# Interface mutations in a minibinder against a bacterial eL8/eL30/eS12/Gadd45 domain protein

The starting design is an 82-residue minibinder that rests its first and third helices against a mostly helical surface of a bacterial ribosomal protein eL8/eL30/eS12/Gadd45 domain-containing protein. All structures and binding effects described here are computed estimates, untested by experiment.

Target sequence: MEEQKQKIINLLHLTRKAGKLKIGYDECERACINGSAKLVIKVSDLAEKSERRLQNIVEDFGIPIIEFGTKSLLGEAFNIRDLGIICIIDKNFAKGINRLVQ

Starting binder sequence: SEEEERILEAFAPLYRDLLDAADRGRRTIPAGTYQRLVDLYNEVMSNPDISDQVKQTATKMKSKFERFTPGDDDEEERRRRQ

Structure prediction before any mutation:
């Protein structure tokens, strides 16, 4: 629902303000490798090569992954061109997002 | 810990090298890269003060890099340093 999408976006903004959100492929990859990543969020229109590489990373390091939004939705929400991947590095924020997507 | 942070930061670029090699369909990686991965893995597993989480990361890295064979490829080494 549209209201649910806005709740998720609002919580992601709070996550970023708390310093617990990593933005973009490189930052998320580093977070997965160093053990800080708690939840990876990818858009539905992620490029096939990026999707394949992201799936390898989350599989290799056992990181939960969900799909939310599009490049347009996340890009406008964060004012960042070509935003397809973000990740949460805090267990509580990750739980909050997971509850909202169920 | 500071030692664990150093270890994880050392793994990151090596993991990226493994993914880059896999994306290009390579079955070899530079022998120097392979040896650094082996050395780092052994450092982690031989140190009782390293947490189980970091040891688990090292084990996952080993299962990944074991799929490659070390190569004597000076061209690969030169490209990496540039």
């Amino acid at each position: 629902m549209e209201e649910q999408k806005q709740k998720i976006i609002n919580l992601l903004h709070l996550t970023r303000k708390a310093g617990k959100l990593k933005i973009g492929y490189d930052e998320c990859e580093r977070a997965c490798i160093n053990g800080s990543a708690k939840l990876v969020i990818k858009v539905s229109d992620l490029a096939e090569k990026s999707e394949r590489r992201l799936q390898n990373i989350v599989e290799d390091f056992g990181i939960p992954i969900i799909e939310f939004g599009t490049k347009s939705l996340l890009g406008e929400a964060f004012n960042i061109r070509d935003l397809g991947i973000i990740c949460i590095i805090d267990k509580n924020f990750a739980k909050g997002i997971n509850r909202l997507v169920q | 810990s500071e030692e664990e942070e150093r270890i994880l930061e050392a793994f990151a670029p090596l993991y990226r090298d493994l993914l880059d090699a896999a994306d290009r369909g390579r079955r070899t990686i530079p022998a120097g890269t392979y040896q650094r991965l082996v050395d780092l893995y052994n450092e982690v597993m031989s140190n009782p003060d390293i947490s189980d989480q970091v040891k688990q990361t090292a084990t996952k890295m080993k299962s990944k890099f074991e799929r490659f064979t070390p190569g004597d490829d000076d061209e690969e080494e030169r490209r990496r340093r540039q």

On binder helix 1, Y15 lies against target I33, I57 and F61 and hydrogen-bonds to target D60. Binder L8 meets target N34, and binder L19 meets target R53 and I57. Binder D20 and D23 form salt bridges with target R53, while binder R16 pairs with target E29, near the like-charged R30.

On helix 3, binder Q53 hydrogen-bonds to the backbone of target G35, and binder M61 touches target F61. Binder K60 and K64 rest against target D60, with K64 forming a salt bridge. This design is the first lead.

## 1. K to H at position 60

The variant with K to H at position 60 is predicted to engage the target less strongly than the current lead. The helix 3 lysine lies against target D60, whereas the histidine variant cannot be placed reliably. A shorter, mostly neutral side chain may suit this acidic neighbor less well, and K60 stays.

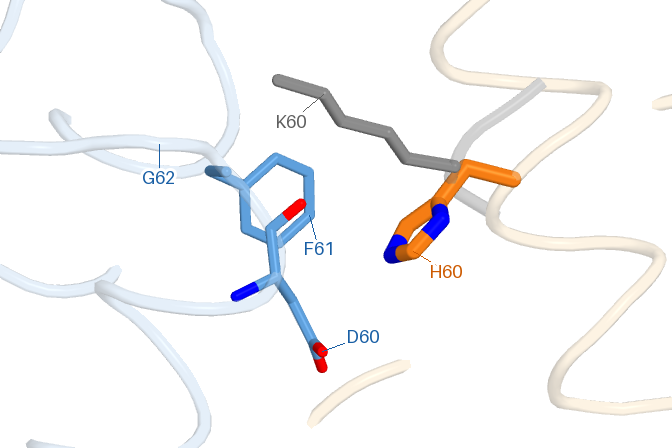
K to H at binder position 60 with target D60, F61 and G62, showing the old side chain in gray, the new one in orange and target residues in blue. Dashes in these pictures mark polar contacts in a single prediction; some don't hold up in repeat predictions, and the text doesn't count them.

## 2. D to R at position 20

Following mutation of D to R at position 20, the binder is expected to bind far less tightly. The helix 1 aspartate pairs with target R53, so the mutation probably turns attraction into repulsion, although the resulting complex is too uncertain to confirm this. D20 is retained.

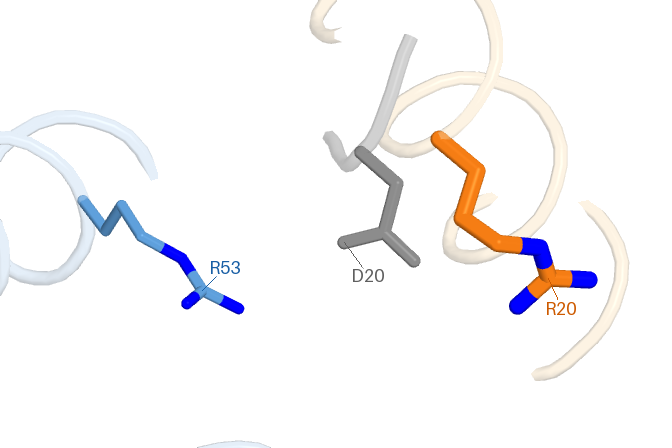
D to R at binder position 20, with target R53.

## 3. E to L at position 3 and S to A at position 63

The modeled complex suggests that E to L at position 3 with S to A at position 63 greatly tightens binding. Neither site, on helices 1 and 3 respectively, touches the target consistently before or after. Elsewhere, binder L19, D23 and T57 gain packing against target N56, R53 and I33, respectively.

Leucine and alanine both favor helices and may help the binder seat itself, but direct contacts do not explain the gain, and neither mutation can be credited alone. Both are carried forward in the new lead.

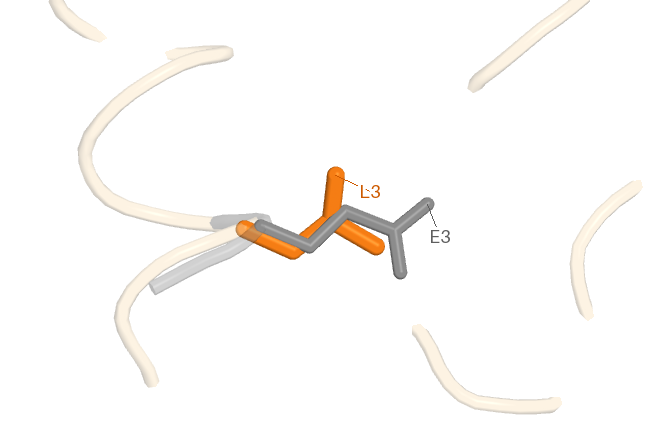
E to L at binder position 3, with the old binder overlaid on the new pose and no target residue near enough to draw.

## 4. M to F at position 61

The variant with M to F at position 61 is predicted to engage the target much less strongly than the current lead. In the lead, this helix 3 methionine touches target I33 and F61, while phenylalanine reaches only the latter. Binder L19 and D23 lose their added packing, and binder T57 loses a hydrogen bond to the target I33 backbone. A rigid ring may fit poorly where a flexible chain can adapt, and M61 stays.

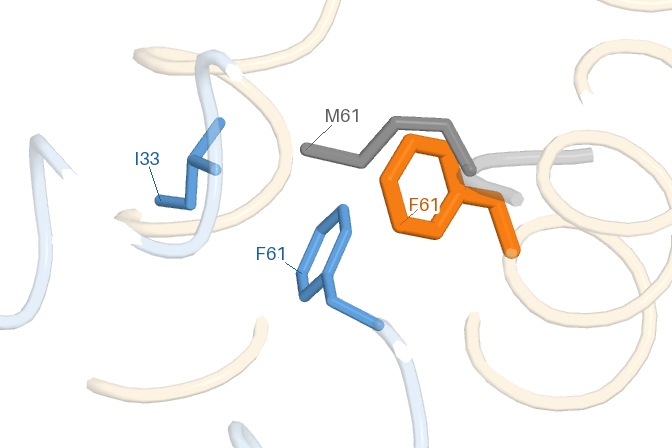
M to F at binder position 61, with target I33 and F61.

## 5. A to L at position 12

After A to L at position 12, the binder is expected to bind more tightly. The helix 1 alanine only grazes target I33, whereas leucine lies against target E29 and R30. Charged side chains have nonpolar stems, and leucine plausibly covers surface that alanine cannot reach. This variant becomes the current lead.

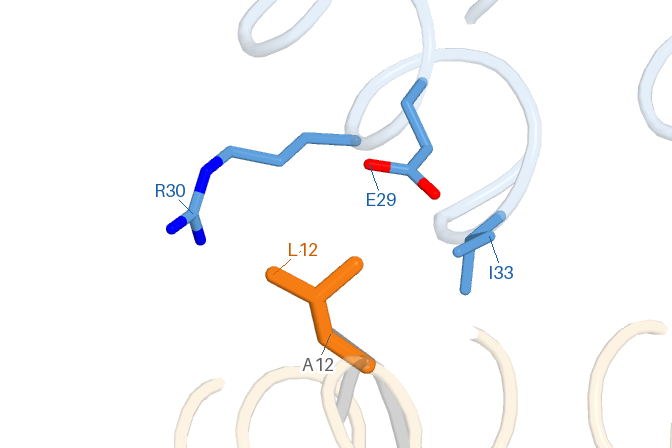
A to L at binder position 12, with target E29, R30 and I33.

## 6. Q to F at position 53

Modeling suggests that Q to F at position 53 loosens binding relative to the current lead. The helix 3 glutamine rests on target loop residue G35, and phenylalanine extends this contact to N34. However, binder K60 loses a hydrogen bond to the target F61 backbone, perhaps because the ring shifts the helix. Q53 is kept.

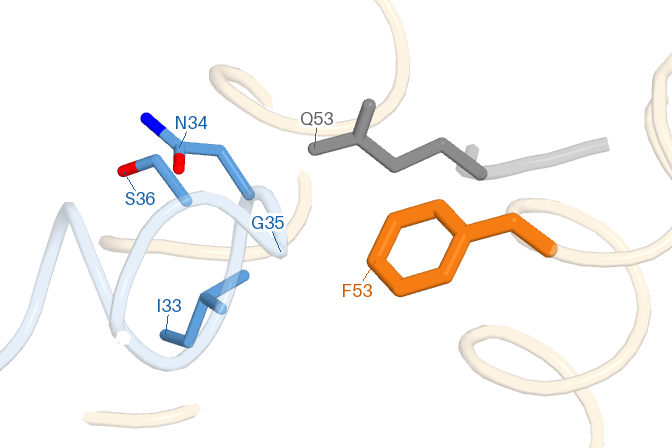
Q to F at binder position 53, with target I33, N34, G35 and S36.

## 7. L to W at position 19

The variant with L to W at position 19 is computed to engage the target less strongly than the current lead. Leucine contacts target R53, N56 and I57, while tryptophan trades I57 for K49. Binder D23 also separates from target R53, and binder M61 from target F61. The indole seems too bulky for this part of helix 1, and L19 remains.

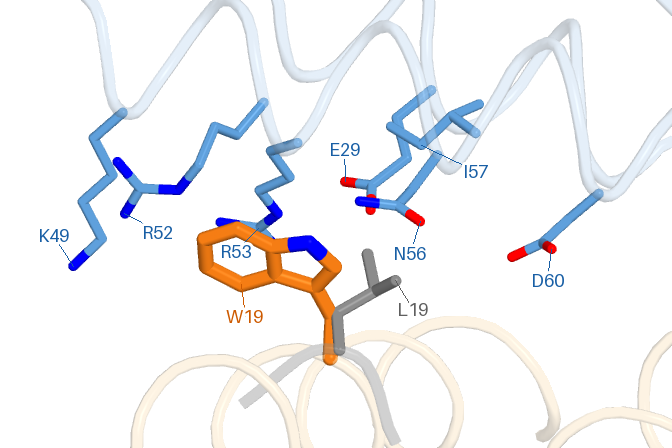
L to W at binder position 19, with target residues including K49, R53, N56 and I57.

## 8. L to W at position 8 and D to Q at position 20

Following L to W at position 8 and D to Q at position 20, predicted binding is far weaker. Tryptophan adds target I33 to leucine's contact with N34, and binder T57 gains target F61. Neutral Q20, however, gives up the salt bridge to target R53, which also loses contact with binder L19 and D23. The missing charge is a plausible cause, but the mutations are not tested separately. Neither is kept.

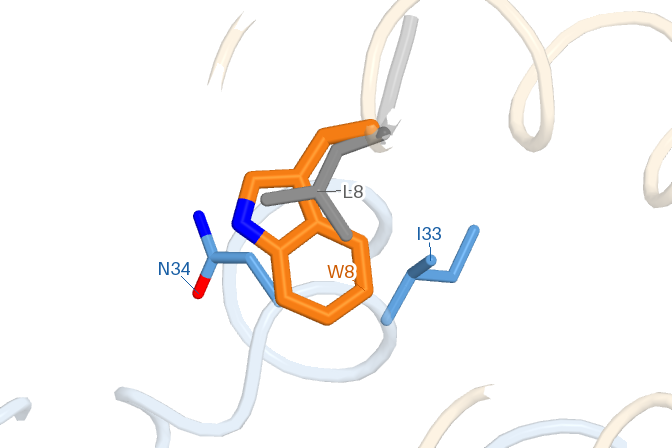
L to W at binder position 8, with target I33 and N34.

## 9. Y to F at position 15 and D to N at position 23

The model suggests that Y to F at position 15 with D to N at position 23 greatly loosens binding. Phenylalanine lacks the hydroxyl that bonds to target D60, and asparagine lacks the charge that pairs with target R52 and R53 in the current lead. No dependable arrangement emerges for the complex, and either loss could matter. The lead is unchanged.

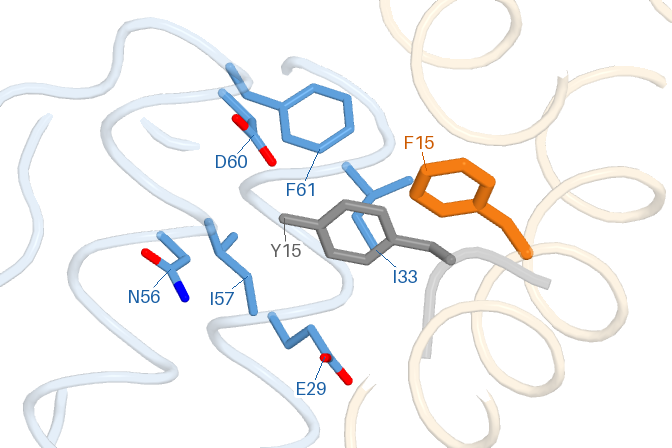
Y to F at binder position 15, with target residues including I33, I57, D60 and F61.

## 10. Y to I at position 15 and T to N at position 57

The variant with Y to I at position 15 and T to N at position 57 is predicted to engage the target far less strongly. Isoleucine lacks tyrosine's reach and hydroxyl, while asparagine replaces a helix 3 threonine that touches target I33 and bonds to its backbone. Both helices may lose their fit around I33, though the variant's placement is uncertain. Both mutations are dropped.

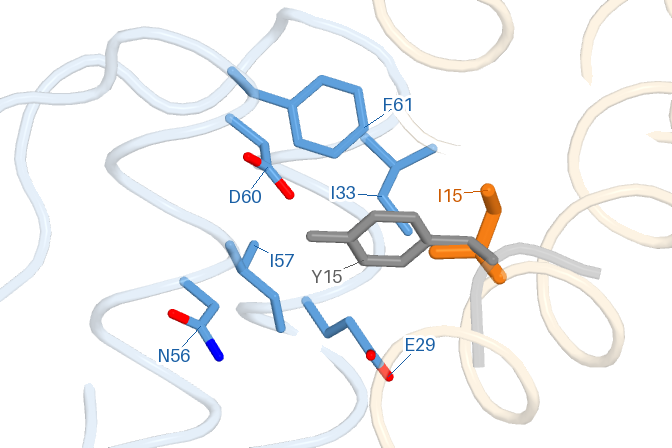
Y to I at binder position 15, with target residues including I33, I57, D60 and F61.

## 11. L to H at position 19

With L to H at position 19, the binder is expected to bind less tightly. Histidine keeps leucine's contacts with target R53, N56 and I57 and adds a hydrogen bond to the R53 backbone. Yet binder L12, D23 and M61 lose packing against target R30, R53 and F61, respectively. Together with the tryptophan result, this suggests that the site suits an aliphatic chain better than a ring. L19 stays.

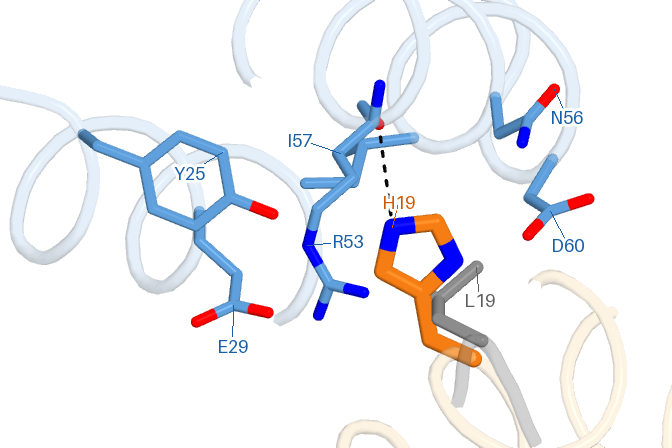
L to H at binder position 19, with target residues including R53, N56 and I57.

## 12. Y to L at position 15

The modeled complex indicates that Y to L at position 15 sharply loosens binding. Tyrosine spans target I33, I57, D60 and F61, whereas leucine reaches only I33 and cannot hydrogen-bond to D60. Binder L8 and L12 gain contact with target I33, but binder D23 and M61 lose packing. Tyrosine's ring, hydroxyl or both appear important, and it is retained.

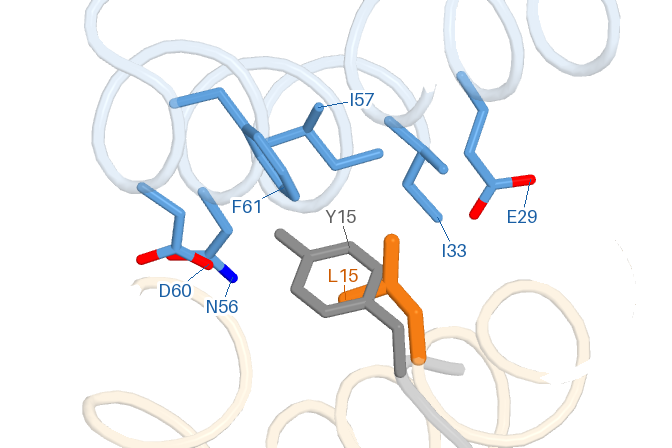
Y to L at binder position 15, with target residues including I33, I57, D60 and F61.

## 13. L to D at position 12 and R to V at position 67

The variant with L to D at position 12 and R to V at position 67 is computed to engage the target much less strongly. Aspartate forms a salt bridge with target R30 and touches I33, replacing leucine's packing on E29 and R30. Meanwhile, binder E9 loses its own bridge to R30, and other contacts rearrange. On helix 3, valine loses arginine's glancing contact with target D60. Exchanging nonpolar cover for a competing charge may be costly, though the mutation at position 67 could contribute. Neither is adopted.

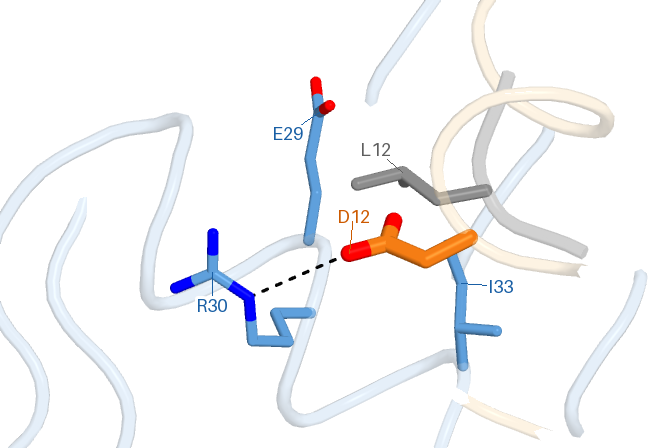
L to D at binder position 12, with target E29, R30 and I33.

## 14. D to E at position 20

Following D to E at position 20, the binder is expected to bind about as tightly as the current lead. Both acids pair with target R53, suggesting that charge matters more here than side-chain length. The lead keeps D20.

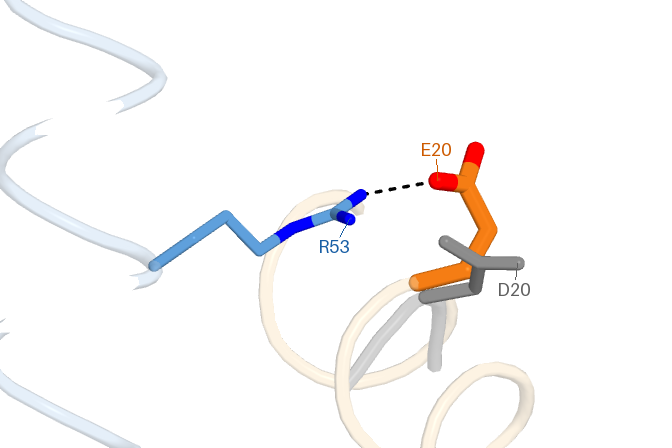
D to E at binder position 20, with target R53.

## 15. D to P at position 23 and M to Y at position 61

Modeling suggests that D to P at position 23 with M to Y at position 61 greatly loosens binding. Proline removes the acid paired with target R52 and R53 and may distort helix 1. Tyrosine puts a ring where methionine meets target F61, recalling variant 4. Without a reliable structure, these explanations remain tentative. Neither mutation is kept.

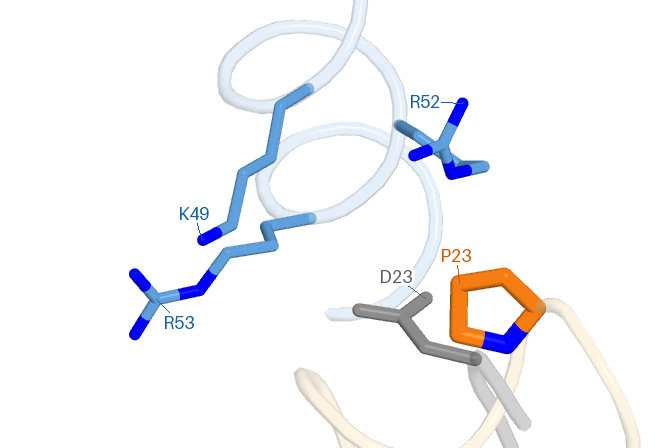
D to P at binder position 23, with target K49, R52 and R53.

## 16. E to Q at position 9 and R to V at position 16

The variant with E to Q at position 9 and R to V at position 16 is predicted to engage the target far less strongly. In the current lead, binder E9 pairs with target R30, and binder R16 with target D26 and E29. Removing both charges probably dismantles this network, but the variant's contacts are unresolved and the individual effects unknown. The lead stands.

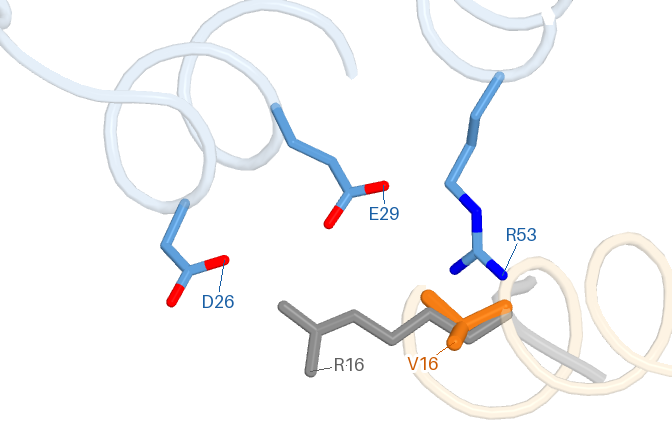
R to V at binder position 16, with target D26, E29 and R53.

## The final design and what the target favors

The best design is variant 5, which carries E to L at position 3, A to L at position 12 and S to A at position 63. It is predicted to bind far more strongly than the starting design, and its interface is modeled with confidence.

Final binder sequence: SELEERILEAFLPLYRDLLDAADRGRRTIPAGTYQRLVDLYNEVMSNPDISDQVKQTATKMKAKFERFTPGDDDEEERRRRQ

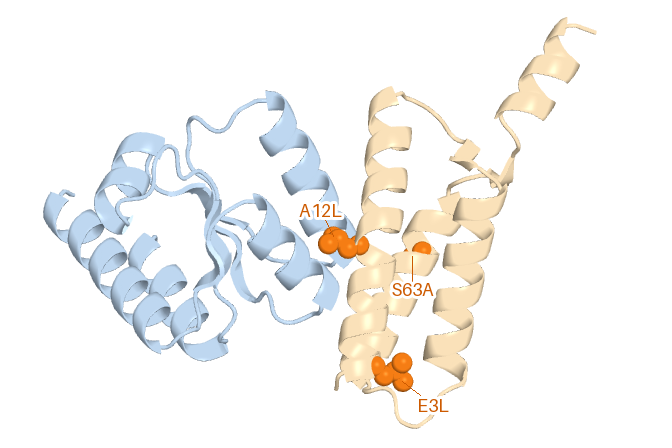
The final complex, with the target in pale blue, the binder in pale orange and side chains that differ from the start as orange spheres.

The predictions favor a helix 1 centered on tyrosine at position 15, covering target I33, I57 and F61 and hydrogen-bonding to D60. Leucines suit the flanking binder positions 12 and 19. Around them, the models favor complementary charges: binder E9 for target R30, binder R16 for target D26 and E29, either acid at position 20 for target R53, and binder D23 for target R52 and R53. Support for positions 9, 16 and 23 comes only from contacts and paired mutations.

On helix 3, the favored binder keeps Q53, T57, K60, a flexible M61 and K64, while L3 and A63 are favored as a pair without steady target contact. The predictions argue against rings at binder positions 19, 53, 60 and 61, a smaller aliphatic residue at 15 and a positive charge at 20. They also disfavor substitutions that add a local contact while disturbing the rest of the interface.